# Reading a nanobody's grip on a DUF1285 domain protein

## The starting design and how it sits

Our target is a DUF1285 domain-containing protein from Shewanella. The binder is a nanobody, and we follow it through a series of mutants, each built on the best design so far, which I call the current lead. Everything here, structures and outcomes alike, is computed: a model's judgement of the interface, not a bench assay, decides how each mutant is labelled.

Target sequence: MLNKEQEKHDAPESALHNLIQGTPLCSEVPLFKIDNQGHWRYLNSPLPAKFSKLFSTILHRVDDEYFLITPVEKLKVEVADSVFTVVDYDKRQNGNFEVTTSIGTKFSIADLSCFELSDDRIKVFTERELPAILGRACYYRFIDEFVHID

Starting nanobody: QVQLVESGGGVVQPGRSLRLSCAASGSISSFIMMGWYRQAPGKQRELVASIMNGMPPGNYADSVKGRFTISRDNSKNTMYLQMNSLKPEDTAVYYCYALTFDTSSDLLAVIEAYWGQGTQVTVSS

Predicted starting complex, target first:
């Protein structure tokens, strides 16, 4: 299993599938945690923002659990509330939204219908089905702008 | 192309110490994470210790906490595993590894992994 003469991986569909199925779990205890404000910690120490951004690009949801998938191992990530916390958004002229997360990542949301409203929460999902929740300031701003009675 | 070479393995009596080295052909300061796995015959590979670049002390398997210490010396491009109070159950082939992001891709971020060839540690009375 070790030293399979693969020094780098492309991400074609079959290669990712094989990595997910054949990759051992590093530890049953999560080494990484994402807190209720979307900030990453490694072994209870704050993870620098550049690493948080990079790791968020290889984060995968598998059966409601979260893993960093690498050629060596799966690294379990504990998510306290949501993977991303939205701290700002901008509605574009074409109707799309650009959301900004607490770790500085940005992603596009197609339109207003993508935002799920329930019980004082507003949630949206990235392309890889990772949840993002609006932070309190964004929540109240969104309600004021888009959720009108009458 | 980065190569990792382990050294320092051997046969020792229980209670003794060994220090493993993992020398890299390139700078280790660019690796996001480095560490050690071990594999005993007929068993699955298991994490021993890992250390993330620029972060506080390493992560250790419960079976080795307090006995093993991982460290790195960037000036020598070498990572170490100090193994104290060795036990027969520590007998295994020890592999060092390193992870980095592939910055040459315009697609999704890709993590690259490098492995050493392994060094045998045998603890027997």

Residues are numbered straight along each chain, not by an antibody scheme. The nanobody lies over a largely greasy surface. From CDR1, its Ile32 rests on target Phe55. From CDR2, Met52 sits among target Phe32, Tyr42, Leu47, Phe51 and Phe55, while Met55 covers Tyr42, Ser45 and Leu47. From CDR3, Leu99 lies on target Thr70 and Val72, Phe101 on Leu54, Phe55 and Ile58, and Ile111 on Ile58, Thr70 and Pro71. Framework Tyr37 adds a hydrogen bond to target Glu73.

## CDR3 and the middle of the paratope

The first mutant carries three replacements: Pro56 to Val, Tyr97 to His and Val110 to Gly. The predicted outcome is a loss of binding to the target, so the starting design remains the current lead. Tyr97 had rested on target Val72; His97 instead hydrogen-bonds to Tyr42 and lies against Tyr42 and Leu43, in a different overall pose. Val56 loses Pro56's contact with Ser45, and position 110 has no steady contact either way. Perhaps the smaller, more polar histidine is a poorer partner for Val72.

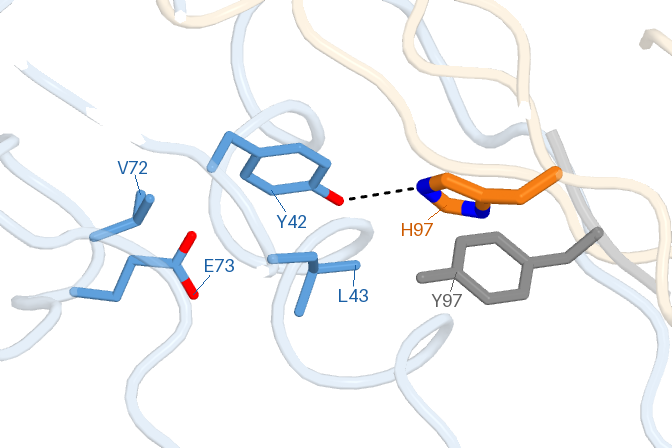
Close-up of Tyr97 to His, old side chain gray and new one orange, with target Tyr42, Leu43, Val72 and Glu73 in blue. Throughout, dashed lines are the polar contacts of just the one model drawn; the discussion ignores those that don't recur across predictions.

Next, Met33 to Leu in CDR1 comes with Glu112 to Trp in CDR3. The pair is predicted to be neutral for binding, and the lead stays put. Met33 only grazes target Phe32, Tyr42 and Glu73; Leu33 only grazes Glu73 and Leu75. Trp112 does find new neighbors, Lys4 and Gln6, where Glu112 had none. The contacts don't say why that brings no benefit.

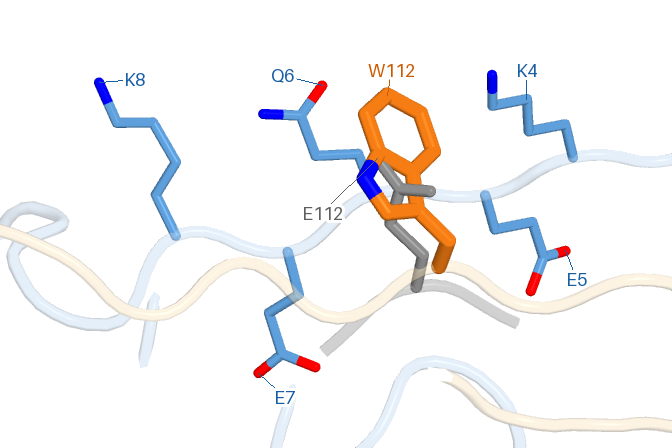
Close-up of Glu112 to Trp, with target residues Lys4 to Lys8.

The third mutant combines Met55 to Leu, Phe101 to Trp, Ala113 to Lys and Tyr114 to Arg. Once these are made, the interaction with the target is predicted to be badly undermined, and the lead is unchanged. The model no longer settles on a placement it trusts, so there are no new contacts to read. At stake were Met55's and Phe101's greasy contacts and Ala113's touch on target Pro71. Two added positive charges may suit this edge poorly, but the four replacements cannot be separated.

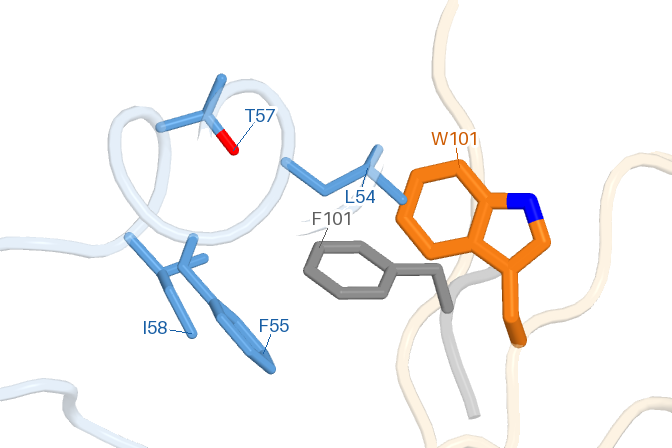
Close-up of Phe101 to Trp, laid onto the earlier design's pose, with target Leu54, Phe55, Thr57 and Ile58.

Now Met33 to Gln, Tyr97 to Asp and Leu99 to Phe. Against the target, this mutant is predicted to perform far worse than the current lead, which stands. Again the binding pose is not reliable. Both Tyr97 and Leu99 had rested on target Val72, and a negative charge at 97 is likely unwelcome beside that nonpolar side chain. What the other two replacements contribute remains open.

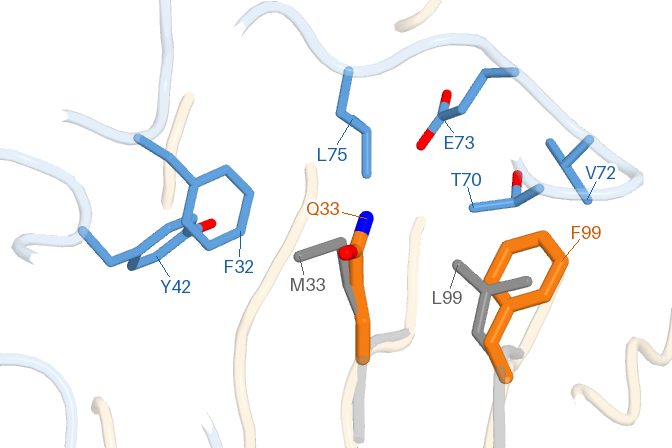
Close-up of Met33 to Gln and Leu99 to Phe, laid onto the earlier design's pose, with target Phe32, Tyr42, Thr70, Val72, Glu73 and Leu75.

## The CDR2 rim and the CDR3 tip

Here we take Asn59 to Gly, Ala113 to Lys and Tyr114 to Asn. If we introduce them, what we should expect to see is much looser binding; the lead does not move. The model finds no dependable pose. Asn59 had covered target Leu31, and glycine has no side chain to do that. Ala113 had sat against Pro71, so lysine's charge is a second suspect.

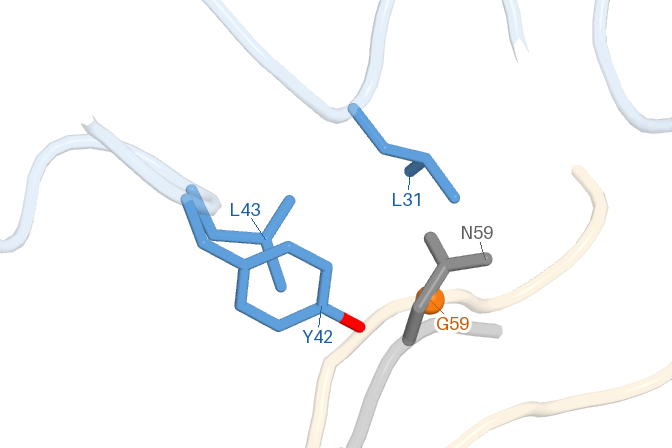
Close-up of Asn59 to Gly, with target Leu31, Tyr42 and Leu43.

The next set is Ser50 to Tyr, Pro56 to Val and Phe101 to Met. The predicted outcome is a large loss of binding, and the starting design still leads. The complex cannot be placed with confidence. Ser50 made no steady contact, Pro56 touched target Ser45, and Phe101 covered Leu54, Phe55 and Ile58. Tyrosine is far bulkier than serine and may be hard to fit at 50, though nothing here isolates it.

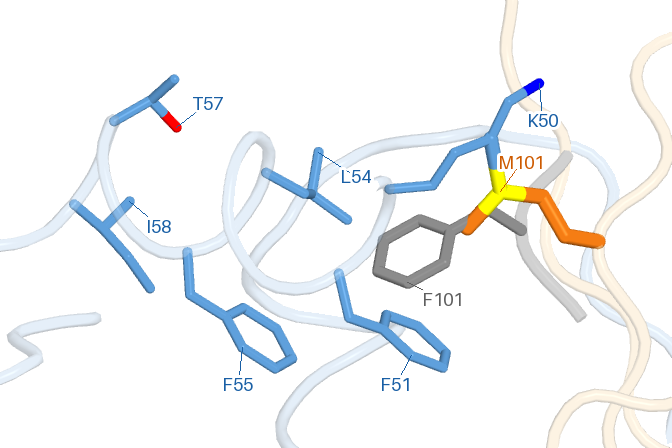
Close-up of Phe101 to Met, with target Lys50, Phe51, Leu54, Phe55, Thr57 and Ile58.

Met52 to Tyr, Met55 to Phe and Phe101 to Tyr come together next. This combination is predicted to hurt binding, and it is not carried forward. Tyr52 gains a hydrogen bond to target Glu73 and a contact with Leu75, but gives up Leu47, Phe51 and Phe55. Phe55 keeps Tyr42 and Leu47, swapping Ser45 for Pro48 and Phe51. Tyr101 keeps only Leu54. The pose shifts too, so the cause is uncertain; perhaps polar hydroxyls sit less easily among these greasy neighbors.

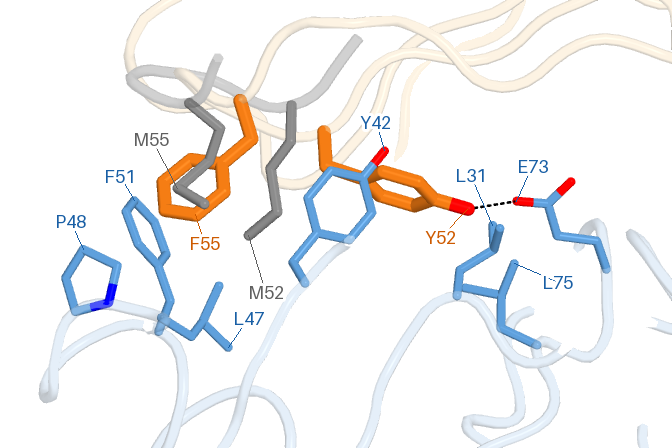
Close-up of Met52 to Tyr and Met55 to Phe, with target Leu31, Tyr42, Leu47, Pro48, Phe51, Glu73 and Leu75.

Staying in CDR3, we pair Phe101 to His with Ile111 to Val. Once both are in, the interaction is predicted to be preserved as in the current lead, which we keep. His101 holds only target Leu54, and Val111 only Ile58. Meanwhile the binder's Ile32 and Val110 both pick up Leu54, which may make up the difference. Notice that Tyr101 also kept just Leu54 in the previous mutant, so that shrinkage alone need not be costly.

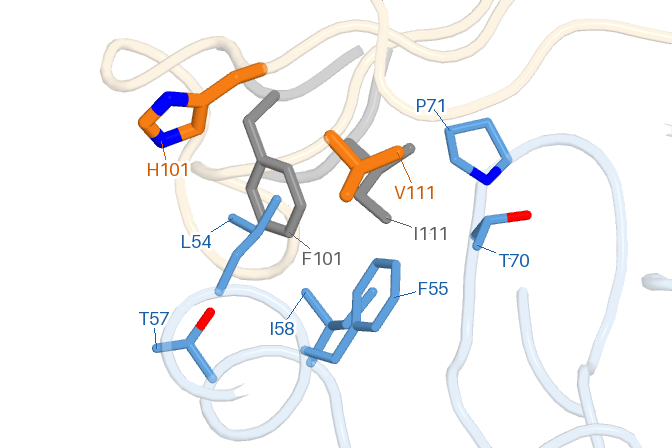
Close-up of Phe101 to His and Ile111 to Val, with target Leu54, Phe55, Thr57, Ile58, Thr70 and Pro71.

## Where CDR1 meets CDR3

This mutant has Ile32 to Phe, Leu99 to Ser and Ala113 to Lys. Against the target, it is predicted to perform far worse than the current lead, which holds. No trustworthy pose emerges. Leu99 had lain on target Thr70 and Val72; serine, small and polar, probably covers them less well. The lysine at 113 and the larger ring at 32 remain possible contributors.

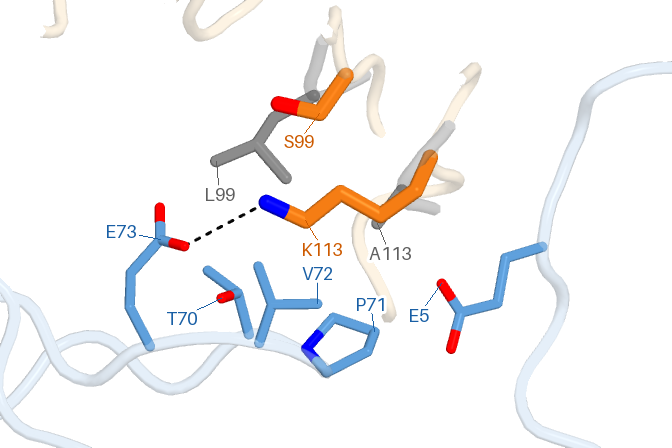
Close-up of Leu99 to Ser and Ala113 to Lys, with target Glu5, Thr70, Pro71, Val72 and Glu73.

Four replacements follow: Met33 to Arg, Met55 to Phe, Leu99 to Met and Leu107 to Gly. If we introduce them, what we should see is tighter predicted binding, and this mutant becomes the current lead. Arg33 forms a salt bridge with target Glu73 and a hydrogen bond to Tyr42, where methionine only grazed them. Phe55 keeps Met55's partners, Met99 adds Glu73, and Gly107 brushes Thr57. Tyr37 loses its bond to Glu73, and Met52 lets go of Leu47 and Phe51. Opposite charges meeting at 33 plausibly help, but the credit is shared.

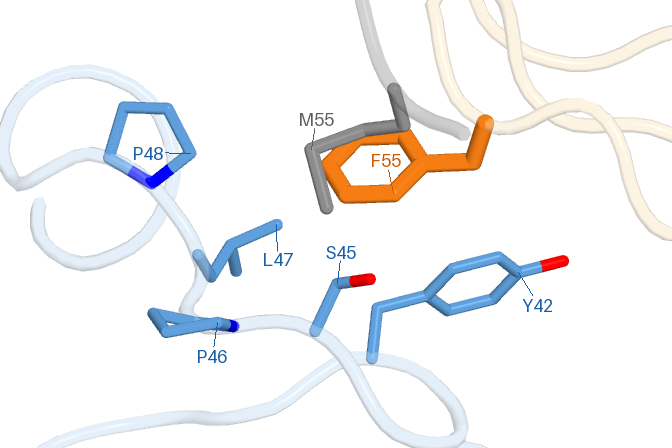
Close-up of Met55 to Phe, with target Tyr42, Ser45, Pro46, Leu47 and Pro48.

On that lead, we try Asp106 to Gly with Ile111 to Phe. The predicted outcome is a loss of binding, so the lead stays as it was. Phe111 still covers target Ile58, Thr70 and Pro71, but the backbone pairing with Glu7 is gone. Position 106 has no steady contact before or after. The pose shifts: Tyr37 regains its bond to Glu73, while Arg33 loses its bond to Tyr42 and Met99 leaves Glu73. Phenylalanine's extra bulk may disturb the fit.

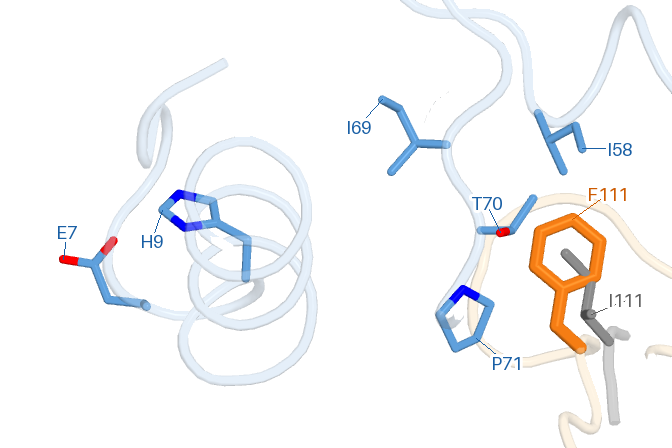
Close-up of Ile111 to Phe, with target Glu7, His9, Ile58, Ile69, Thr70 and Pro71.

## The center of CDR2 and its neighbors

We turn to Met52 to Arg, Ala109 to Ser, Ala113 to Asp and Tyr114 to Glu. Together they are predicted to hurt binding badly, and the lead is retained. The model offers no pose worth trusting. Met52 had been nestled among target Phe32, Tyr42 and Phe55, an unlikely home for arginine's charge. Asp113 would also bring a negative charge near Glu5. Either could matter.

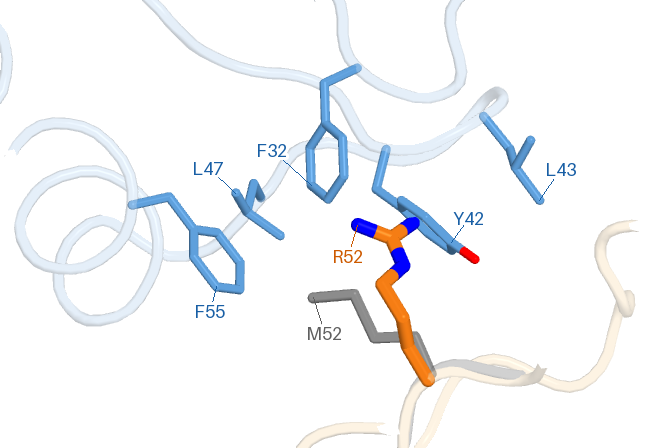
Close-up of Met52 to Arg, laid onto the earlier design's pose, with target Phe32, Tyr42, Leu43, Leu47 and Phe55.

Same position, different chemistry: Met52 to Phe, with Asp106 to Gly. Once these are made, the interaction is predicted to be strengthened, and we have a new current lead. Phe52 keeps the same three partners, an aromatic ring now among aromatic rings, which may suit them. Pro57's backbone gains a hydrogen bond to target Tyr42, and Leu108 reaches Thr57. The Tyr37, Arg33 and Met99 changes match those of the losing Phe111 mutant, so they cannot by themselves decide the result.

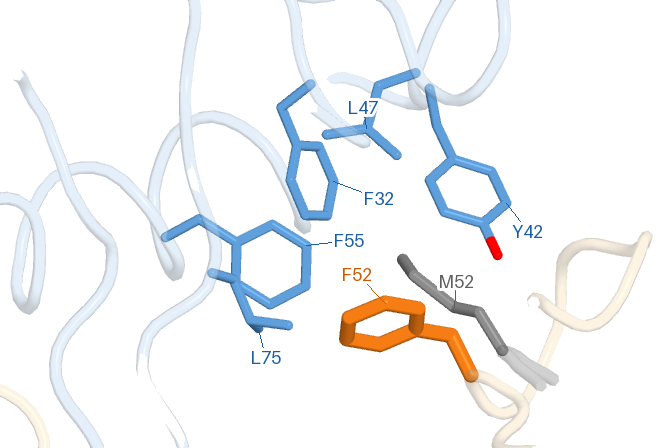
Close-up of Met52 to Phe, with target Phe32, Tyr42, Leu47, Phe55 and Leu75.

Next come Ile32 to Leu, Thr100 to Arg and Leu108 to Ile. Against the target, this mutant is predicted to perform better than the current lead, and it takes over. Leu32 reaches target Phe51 as well as Phe55, a plausible nonpolar gain. Arg100 finds no steady partner, Ile108 has only fleeting contacts, and Tyr37 leaves Val72. The contacts point toward position 32 without proving it.

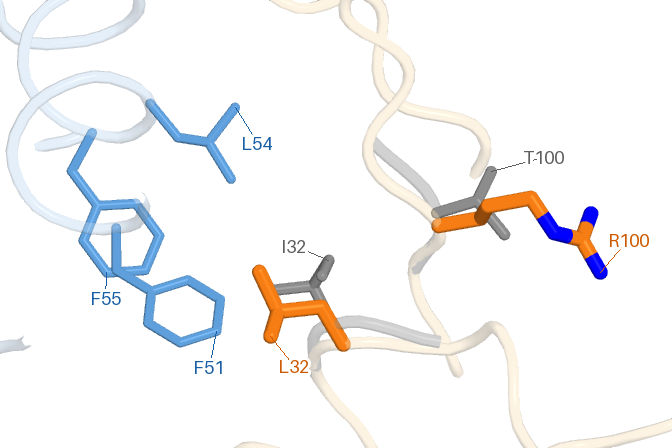
Close-up of Ile32 to Leu and Thr100 to Arg, with target Phe51, Leu54 and Phe55.

Then Phe55 to Leu, Thr103 to Asp and Gly107 to Thr. If we introduce these, what we expect to see is steady binding, and the lead is kept. Leu55 holds target Tyr42, Leu47 and Phe51 but loses Phe55, perhaps because it is smaller. Asp103 settles on Leu54, Thr107 still just brushes Thr57, and the framework trades Tyr37's bond to Glu73 for a Leu47 contact with Pro24.

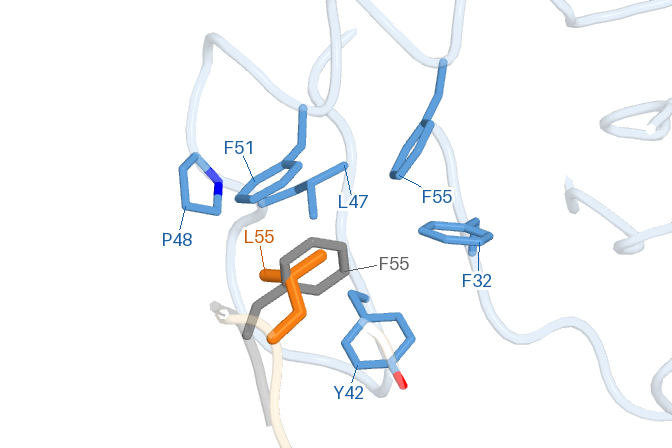
Close-up of Phe55 to Leu, with target Phe32, Tyr42, Leu47, Pro48, Phe51 and Phe55.

The best design overall is therefore the mutant with Leu32, Arg100 and Ile108, built on the two leads before it. It is predicted to bind far better than the starting design, with a confident modelled interface.

Final nanobody: QVQLVESGGGVVQPGRSLRLSCAASGSISSFLRMGWYRQAPGKQRELVASIFNGFPPGNYADSVKGRFTISRDNSKNTMYLQMNSLKPEDTAVYYCYAMRFDTSSGGIAVIEAYWGQGTQVTVSS

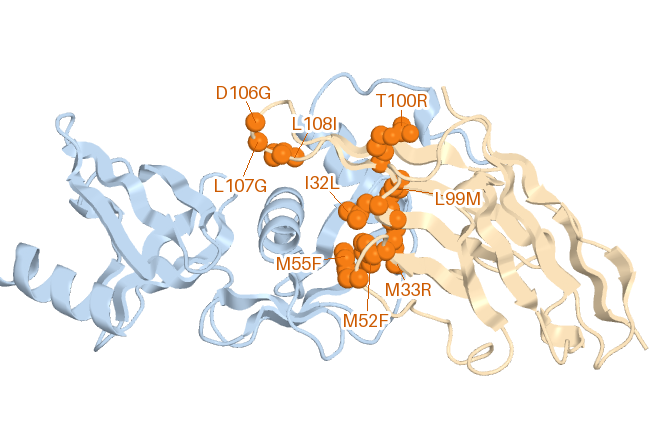
The whole final complex, target pale blue and binder pale orange, with side chains that differ from the start as orange spheres.

## What this target wants from a binder

The predictions favor a greasy paratope with a well-placed positive charge. At 33, arginine can pair with target Glu73; leucine does no better than methionine. At 52, phenylalanine suits the pocket of Phe32, Tyr42 and Phe55, while tyrosine and arginine appear only in losing sets. Position 55 wants a nonpolar side chain: phenylalanine sits in the final design, and leucine looks comparable there.

At 32, leucine or isoleucine serves. In CDR3, keep Tyr97, a leucine or methionine at 99, and Phe101, although histidine is tolerated at 101. Isoleucine or valine works at 111. Keep Asn59 over target Leu31 and small Ala113 beside Pro71: lysine or aspartate at 113 appears only in heavily losing mutants, though never alone. The glycines at 106 and 107 arrive alongside gains, so their own value is unproven.

Above all, avoid putting charge against the greasy patches, and judge a new contact by the whole interface rather than by itself.